Mutations in a nanobody modelled against a Spiroplasma imine deaminase

The starting design is a 124-residue nanobody that sits against surface loops of the reactive intermediate/imine deaminase from Spiroplasma sp. ChiS. All structures and binding changes described here are computed, and none is measured. Residues are numbered sequentially along each chain, without an antibody numbering scheme.

Target sequence: MSKKIISTHLAPKAIGSYSQAFKIGNFLYVSGQLPLDPTTMMIEGTTITEQAKCPLENLKAIVQSAGYSLTDVIKVNIFLKDINDFPAMNEVYQKYFTENFPARSAVAVSNFPKNALVEIEAIGSLREEN

Starting nanobody: QVQLQESGGGLVQAGGSLKLSCTASGLTISTNYVGWFRQIARKKREFVASIDPGDGITNYLDSVKGRFIISRDDAKNTLYLQMNSLKPEDTAVYYCAAIDPDPSYGFGSPWAYWGQGTQVTVSS

A model of the two together, with the target as the first chain:
């Protein structure tokens, strides 16, 4: 199977020893998306509602650059600084995943980069045509 | 050891121009994500401009677009900020900054390297 690195300027650049996403066969593996603005590379907002849109928009941009859509996402992992933020995060999340919902895990983690409240990673799969 | 040194700050009248320089040691400006931030008194540092390594794509704070120009001189390992049509609201300490090319999780912004800053004061 051939491997393809996916990169777009519409999402935060991969800094360090990782790629924004990797495509192998019909599967797309998207690195965890922090609430970093792709232009400033800064985390904006202080509440989960303020922050949650950004990683979802970053995910959407990466998926679209690879020729996928959010409806092609089959697995989402959500990492939260505080599990009590789940309801507010979920209200934002529901605006992006409206039907044919991916498999999902949501858990709290012991630590994040300073000021980050959420990180979202995903796996996409295209239906084979022909 | 990464060191960034700003210069070129000063007092300038509104409508005037100023060019800031940032020299780097321990880091190659052309292969790193570098930029300018500013800190207005008693406020958080804010992004002003950046230039991407390699392709040189530039990004600007909306309020400075068309007035400020970020550039670099690869031979001198120097980052510049040309500031035109200066306004009193541009008065701030200006910082040169670079992203850690080998980042670690657990701390804030990937912007890990900072200069000491240079004062720009725009009088009316």
């Amino acid at each position: 199977m051939s491997k393809k690195i996916i990169s777009t300027h519409l999402a935060p650049k991969a800094i360090g020893s990782y790629s924004q996403a990797f495509k192998i066969g019909n599967f797309l593996y998207v690195s965890g998306q922090l609430p970093l603005d792709p232009t400033t590379m800064m985390i904006e907002g202080t509440t989960i509602t303020e922050q949650a849109k950004c990683p979802l928009e970053n995910l959407k941009a990466i998926v679209q650059s690879a020729g996928y859509s959010l409806t092609d996402v089959i697995k989402v992992n959500i990492f939260l600084k505080d599990i009590n933020d789940f309801p507010a995060m979920n209200e934002v999340y529901q605006k992006y995943f409206t039907e044919n919902f991916p498999a999902r895990s949501a858990v709290a983690v012991s630590n994040f980069p300073k000021n980050a409240l959420v990180e979202i990673e995903a796996i996409g799969s295209l239906r084979e045509e022909n | 050891q990464v060191q960034l040194q700003e210069s070129g700050g000063g007092l300038v009248q509104a409508g005037g121009s100023l060019k800031l320089s940032c020299t780097a040691s321990g880091l190659t400006i052309s292969t790193n994500y570098v930029g300018w931030f500013r800190q207005i008194a008693r406020k958080k540092r804010e992004f002003v401009a950046s230039i991407d390594p390699g392709d040189g794509i530039t990004n600007y704070l909306d309020s400075v677009k068309g007035r400020f120009i970020i550039s670099r001189d690869d031979a001198k390992n120097t980052l510049y900020l040309q500031m035109n049509s200066l306004k009193p609201e541009d008065t701030a300490v200006y910082y040169c900054a670079a992203i850690d090319p080998d980042p670690s999780y657990g701390f804030g912004s990937p912007w890990a390297y900072w200069g000491q800053g240079t004062q720009v004061t725009v009088s009316s």

In CDR1, Tyr33 lies against target Lys13, which forms a salt bridge with Asp52 of CDR2. Also in CDR2, Ile57 and Asn59 meet target His9 and Thr39. Framework Phe37 and Phe47, together with Trp111 of CDR3, cover target Thr40 and Met42. Other CDR3 residues reach target Ile15, Gly16, Met41 and Pro113. Each trial is compared with the baseline, the best design up to that point.

The first trial combines Pro103Phe, Gly106Ser, Gly108Ser and Pro110Ser in CDR3, and is predicted to bind far worse than the baseline. Pro103 had rested on target Ile15 and Gly16, and Pro110 on target Met41, but the variant cannot be placed reliably. Replacing two prolines and two glycines together may upset the shape of the loop.

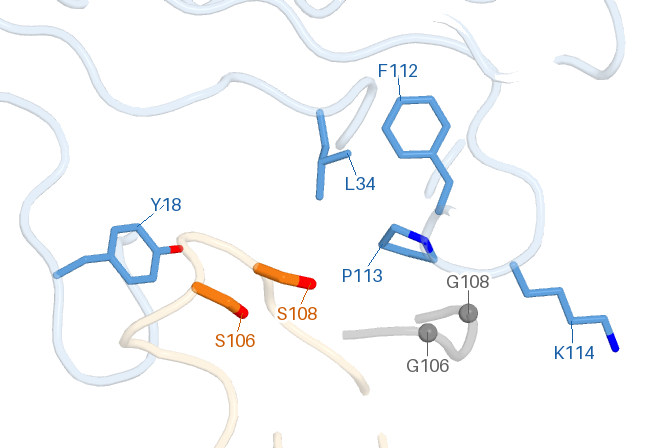
Gly108Ser and Gly106Ser near target Phe112, Pro113 and Lys114, with the variant laid onto the earlier pose (old side chains gray, new ones orange, target residues blue). In every panel, a dashed line is a polar contact in that particular model; some don't hold up in repeat predictions, and the text doesn't count them.

Applied to CDR2, Ile57Val is predicted to be roughly neutral. The shorter valine only grazes target His9, where isoleucine made full contact, suggesting that this nonpolar contact contributes little. The baseline stays.

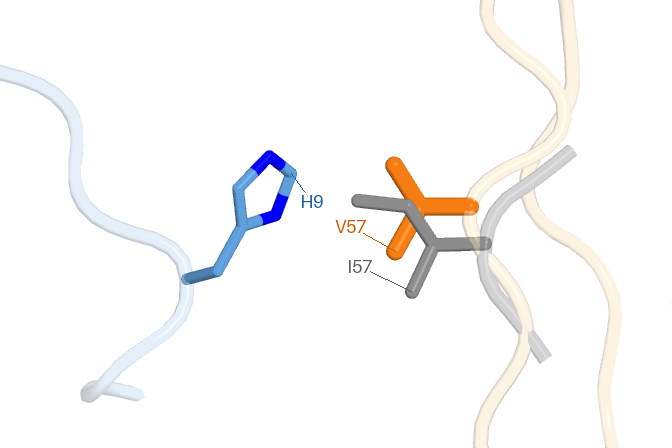
Ile57Val beside target His9.

The variant carrying Tyr33Val, Asp55His, Ile99Tyr and Pro101His loses on predicted affinity. Val33 no longer reaches target Lys13, and Tyr99 keeps target Met41 but gives up Ile15. The histidines make no lasting contact. The pose shifts, and a new hydrogen bond from Ser109 to the target Met41 backbone apparently cannot offset the lost packing.

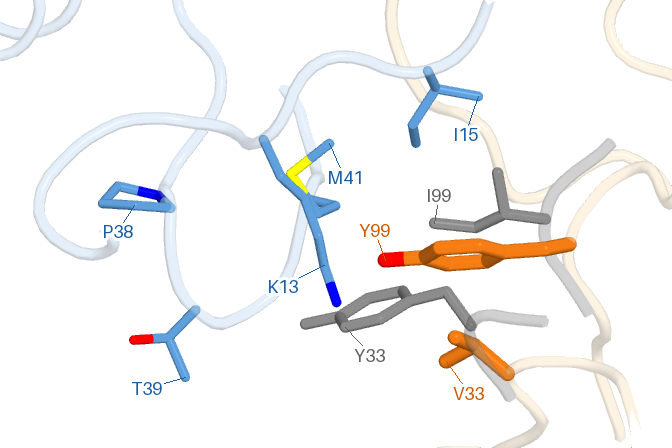
Ile99Tyr and Tyr33Val with target Lys13, Ile15 and Met41.

For Asp55Gly, Ile57Thr, Ile99Leu and Gly108Ile together, computed binding goes down. Both mutated CDR2 positions lose touch with target His9. In CDR3, Leu99 retains target Ile15 and Met41, while Ile108, like the glycine, only brushes target Pro113 and Lys114. Withdrawal from His9 may contribute, but no mutation can be singled out.

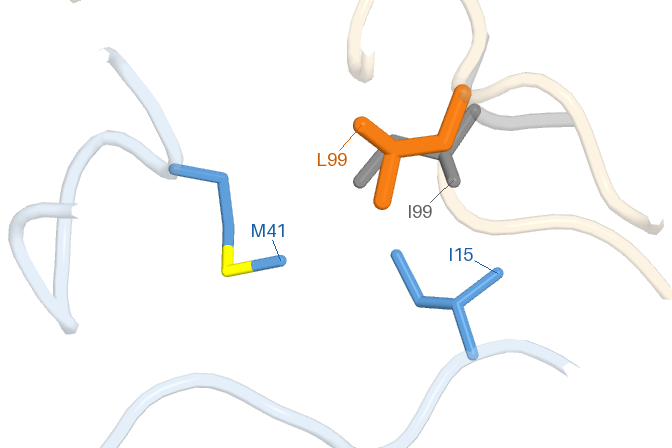
Ile99Leu with target Ile15 and Met41.

Ser109Thr is expected to leave the complex essentially unchanged, and the baseline is kept. This CDR3 serine only skims target Met41 and Met42, and threonine makes no lasting contact, so there seems to be little to lose.

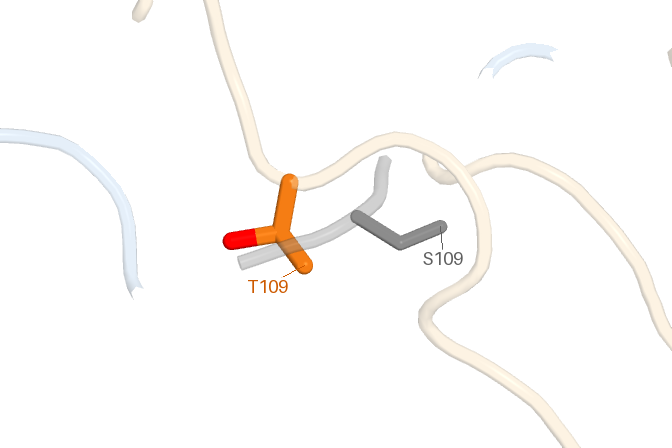
Ser109Thr, with the old binder laid onto the new pose and no target residue close enough to draw.

With Pro101Ser and Pro110Val, the modelled complex is less tight than the baseline. Ser101 keeps the proline's slight contact with target Ile15 and Gly16, but Val110 leaves target Met41 and only grazes Pro113. The pose shifts, bringing Phe107 onto target Phe112. Losing the Met41 contact or the rigidity of the prolines could account for the decline.

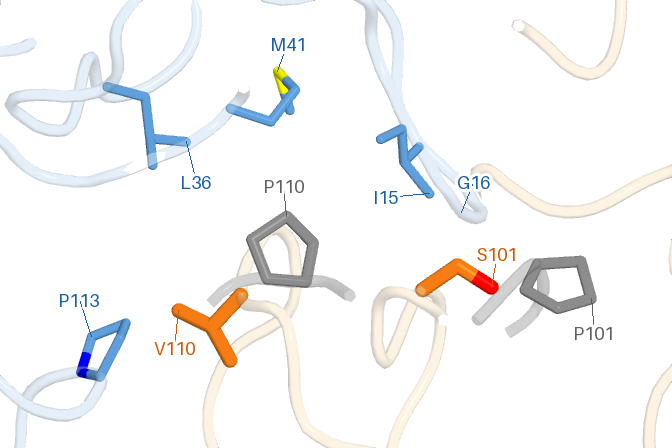
Pro110Val and Pro101Ser with target Ile15, Gly16, Met41 and Pro113.

Relative to the baseline, Gly106Tyr is predicted to bind about equally well, and is not adopted. The ring rests on target Pro113, which glycine hardly reached. This CDR3 position evidently has room for bulk, though the added contact brings no clear benefit.

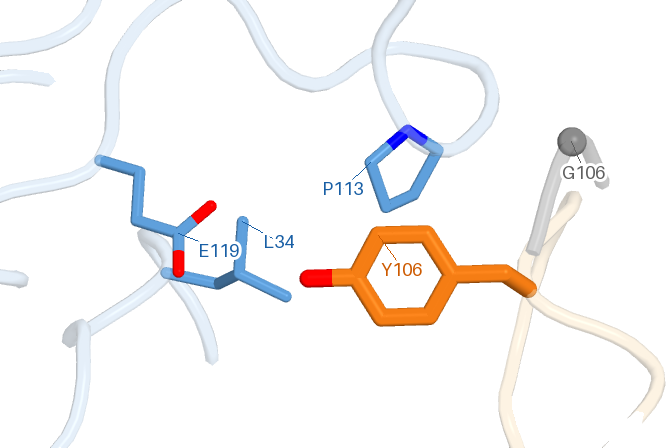
Gly106Tyr with target Leu34, Pro113 and Glu119, the old binder laid onto the new pose.

The combination of Asp55Phe, Gly108Pro, Ser109Thr and Pro110Leu is predicted to be detrimental. No reliable pose emerges, so contacts cannot explain the result. Ser109Thr was tolerated alone, which points toward the other mutations, perhaps through moving a rigid proline from position 110 to 108.

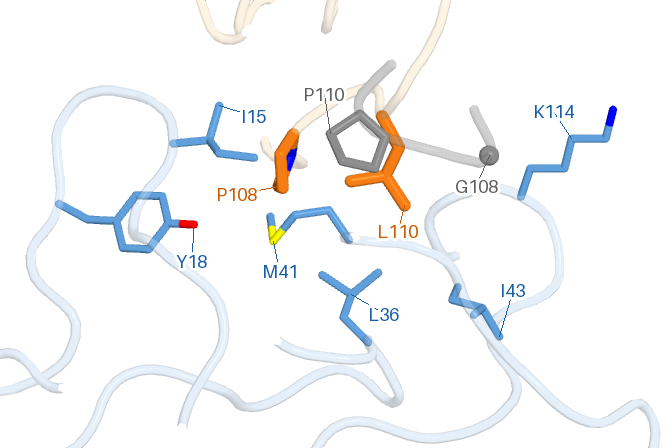
Pro110Leu and Gly108Pro with target Ile15, Leu36, Met41 and Lys114.

The Ile57His variant wins on predicted affinity and becomes the baseline. Histidine lies against target His9, as isoleucine did, but Asp52 and Asp55 now both hydrogen-bond to that residue, and framework Phe47 gains target Thr39. A flat, polar ring may seat CDR2 better here than an aliphatic side chain.

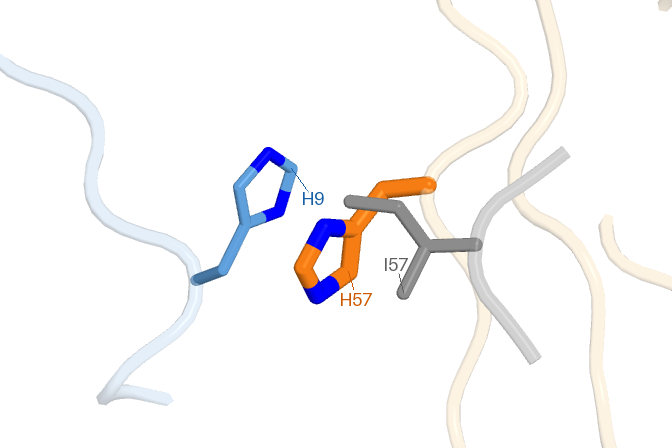
Ile57His beside target His9.

For Asp55Thr with Gly108Leu, computed binding falls. Thr55 touches target His9 without the aspartate's hydrogen bond, and Asp52 also loses its bond to His9 while settling against target Lys13. In this baseline Gly108 forms a backbone hydrogen bond with target Lys114, whereas Leu108 merely brushes target Pro113. Either site could be responsible.

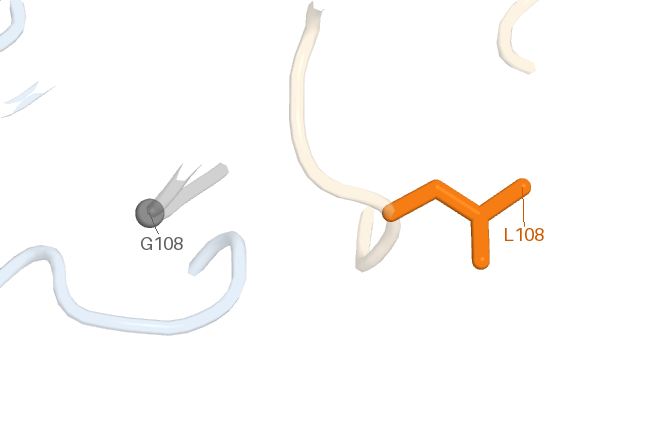
Gly108Leu, with the old binder laid onto the new pose and no target residue within drawing range.

Tyr105Arg in CDR3 is expected to make little difference to the complex, and is set aside. The tyrosine's backbone hydrogen bond with target Lys114 disappears, and arginine finds no stable partner. Asp52 again trades its bond to target His9 for contact with Lys13. Neither lost bond therefore seems essential.

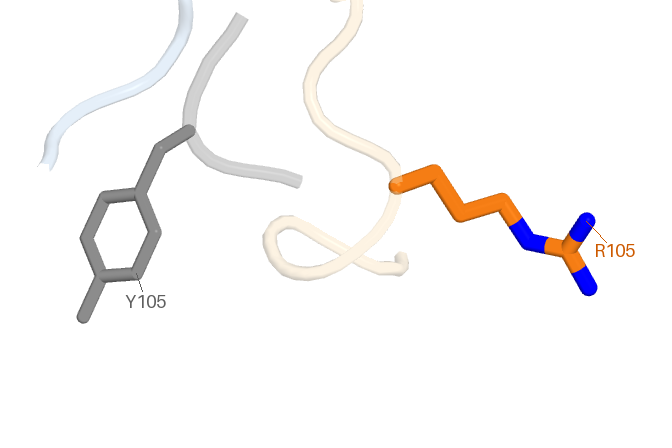
Tyr105Arg, with the old binder laid onto the new pose and no target residue near enough to show.

With Ser104Asn and Pro110Ile, the modelled complex is tighter, and both mutations are carried forward. Position 104 has no lasting contact before or after. Ile110 exchanges the proline's contact with target Met41 for a nonpolar patch of target Ile15, Leu36 and Pro113. Tyr33 takes up Met41 and hydrogen-bonds to the target Lys13 backbone. Isoleucine is the likelier contributor, but it is not isolated. Valine and leucine appeared here in poorer variants with other mutations, so hydrophobicity alone is no guarantee.

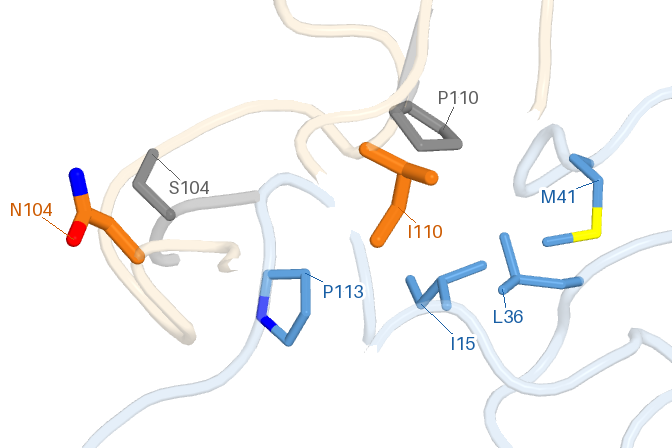
Pro110Ile and Ser104Asn with target Ile15, Leu36, Met41 and Pro113.

Compared with this baseline, Asp55Ser is predicted to bind worse. The CDR2 aspartate had a hydrogen bond to target His9 and a salt bridge to target Lys13, and the short, uncharged serine keeps neither. Tyr33 also loses its new contacts. A carboxylate appears to suit this basic patch, consistent with the poorer results of all the earlier variants that replaced Asp55.

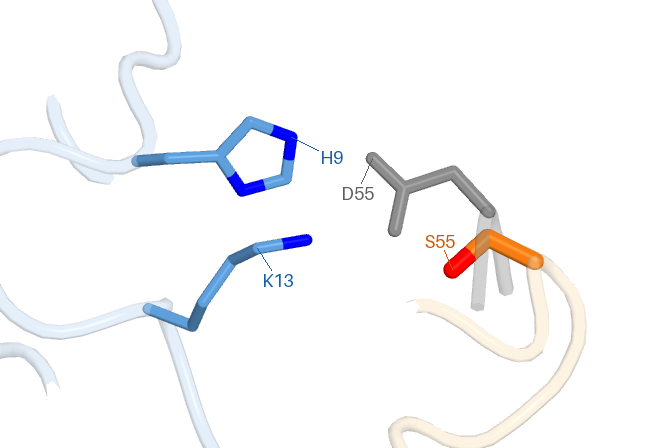
Asp55Ser with target His9 and Lys13.

Together, Ser50Gln and Ser109Tyr are predicted to be strongly detrimental. Both serines were marginal to the interface. Gln50 in CDR2 now hydrogen-bonds to the backbone of target Pro38 and Thr39. Tyr109 lodges among target Ile15, Tyr18, Leu36 and Met41, with hydrogen bonds to Tyr18 and the Lys13 backbone. However, the pose shifts, separating Gly108 from target Lys114 and Ile110 from target Pro113. The larger side chains seem to gain their contacts at the expense of the overall fit.

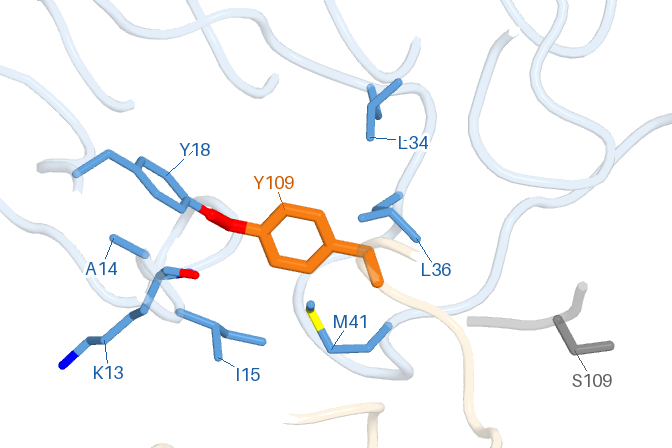
Ser109Tyr with target Ile15, Tyr18, Leu36 and Met41, the old binder laid onto the new pose.

The variant with Pro53Asp, Asn104Arg, Gly106Ser and Phe107Leu gains predicted affinity, and all four mutations are kept. Asp53 in CDR2 turns a slight contact with target Lys13 into a salt bridge, while Asp55 loses its own bridge and Tyr33 its backbone bond to that lysine. Where asparagine had no partner, Arg104 extends along target Tyr18, Gly32 and Leu34 to pair with Glu119, on a target strand. Leu107 reaches target Asn111, Ser106 stays peripheral, and Pro101 gains a backbone hydrogen bond with target Gly16. Arginine's reach and charge offer a plausible explanation, although the mutations are not separated.

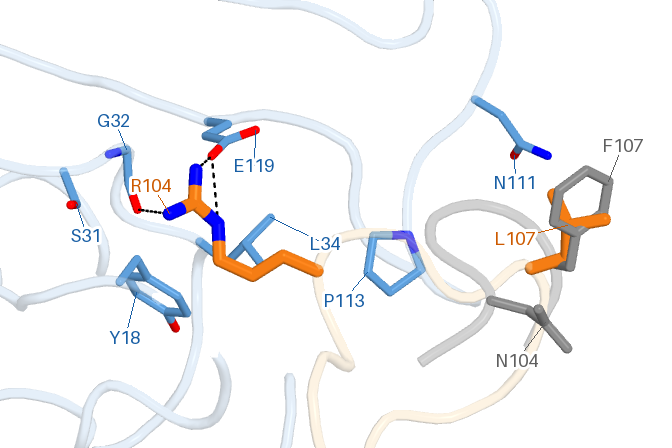
Asn104Arg and Phe107Leu with target Tyr18, Gly32, Leu34, Asn111 and Glu119, the old binder laid onto the new pose.

This last variant is the best overall, with a confidently modelled interface and far better predicted binding than the start. It carries Pro53Asp, Ile57His, Ser104Arg, Gly106Ser, Phe107Leu and Pro110Ile.

Final nanobody: QVQLQESGGGLVQAGGSLKLSCTASGLTISTNYVGWFRQIARKKREFVASIDDGDGHTNYLDSVKGRFIISRDDAKNTLYLQMNSLKPEDTAVYYCAAIDPDPRYSLGSIWAYWGQGTQVTVSS

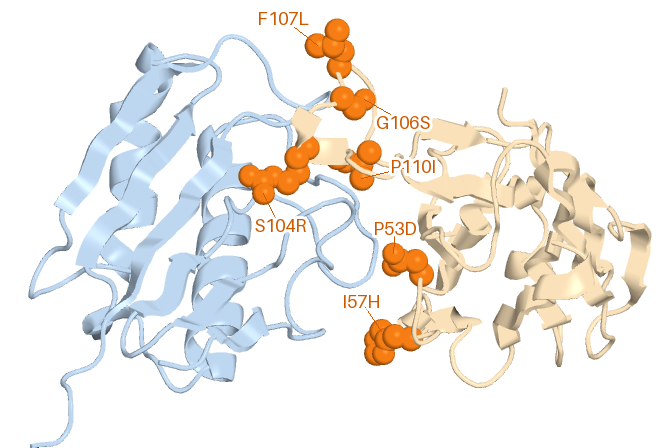
The final complex, with the target pale blue, the binder pale orange and side chains that differ from the start as orange spheres.

The predictions favor a binder that meets target His9 and Lys13 with histidine at 57 and aspartates at 52, 53 and 55. They favor nonpolar cover of target Ile15, Leu36, Met41 and Pro113, supplied by Tyr33, Ile99, Pro103 and Ile110, with Phe37, Phe47 and Trp111 along the target stretch from Thr39 to Met42. A long, positive side chain at 104 appears to suit target Glu119. Of these choices, only His57 and Asp55 are supported by single mutations. Positions 105 and 106 look tolerant. Glycine is the safer choice at 108, where every replacement occurs in a variant with weaker predicted binding. The predictions argue against removing the charge at 55, and against adding bulk at 50 and 109 together, which appears to displace CDR3 from the target.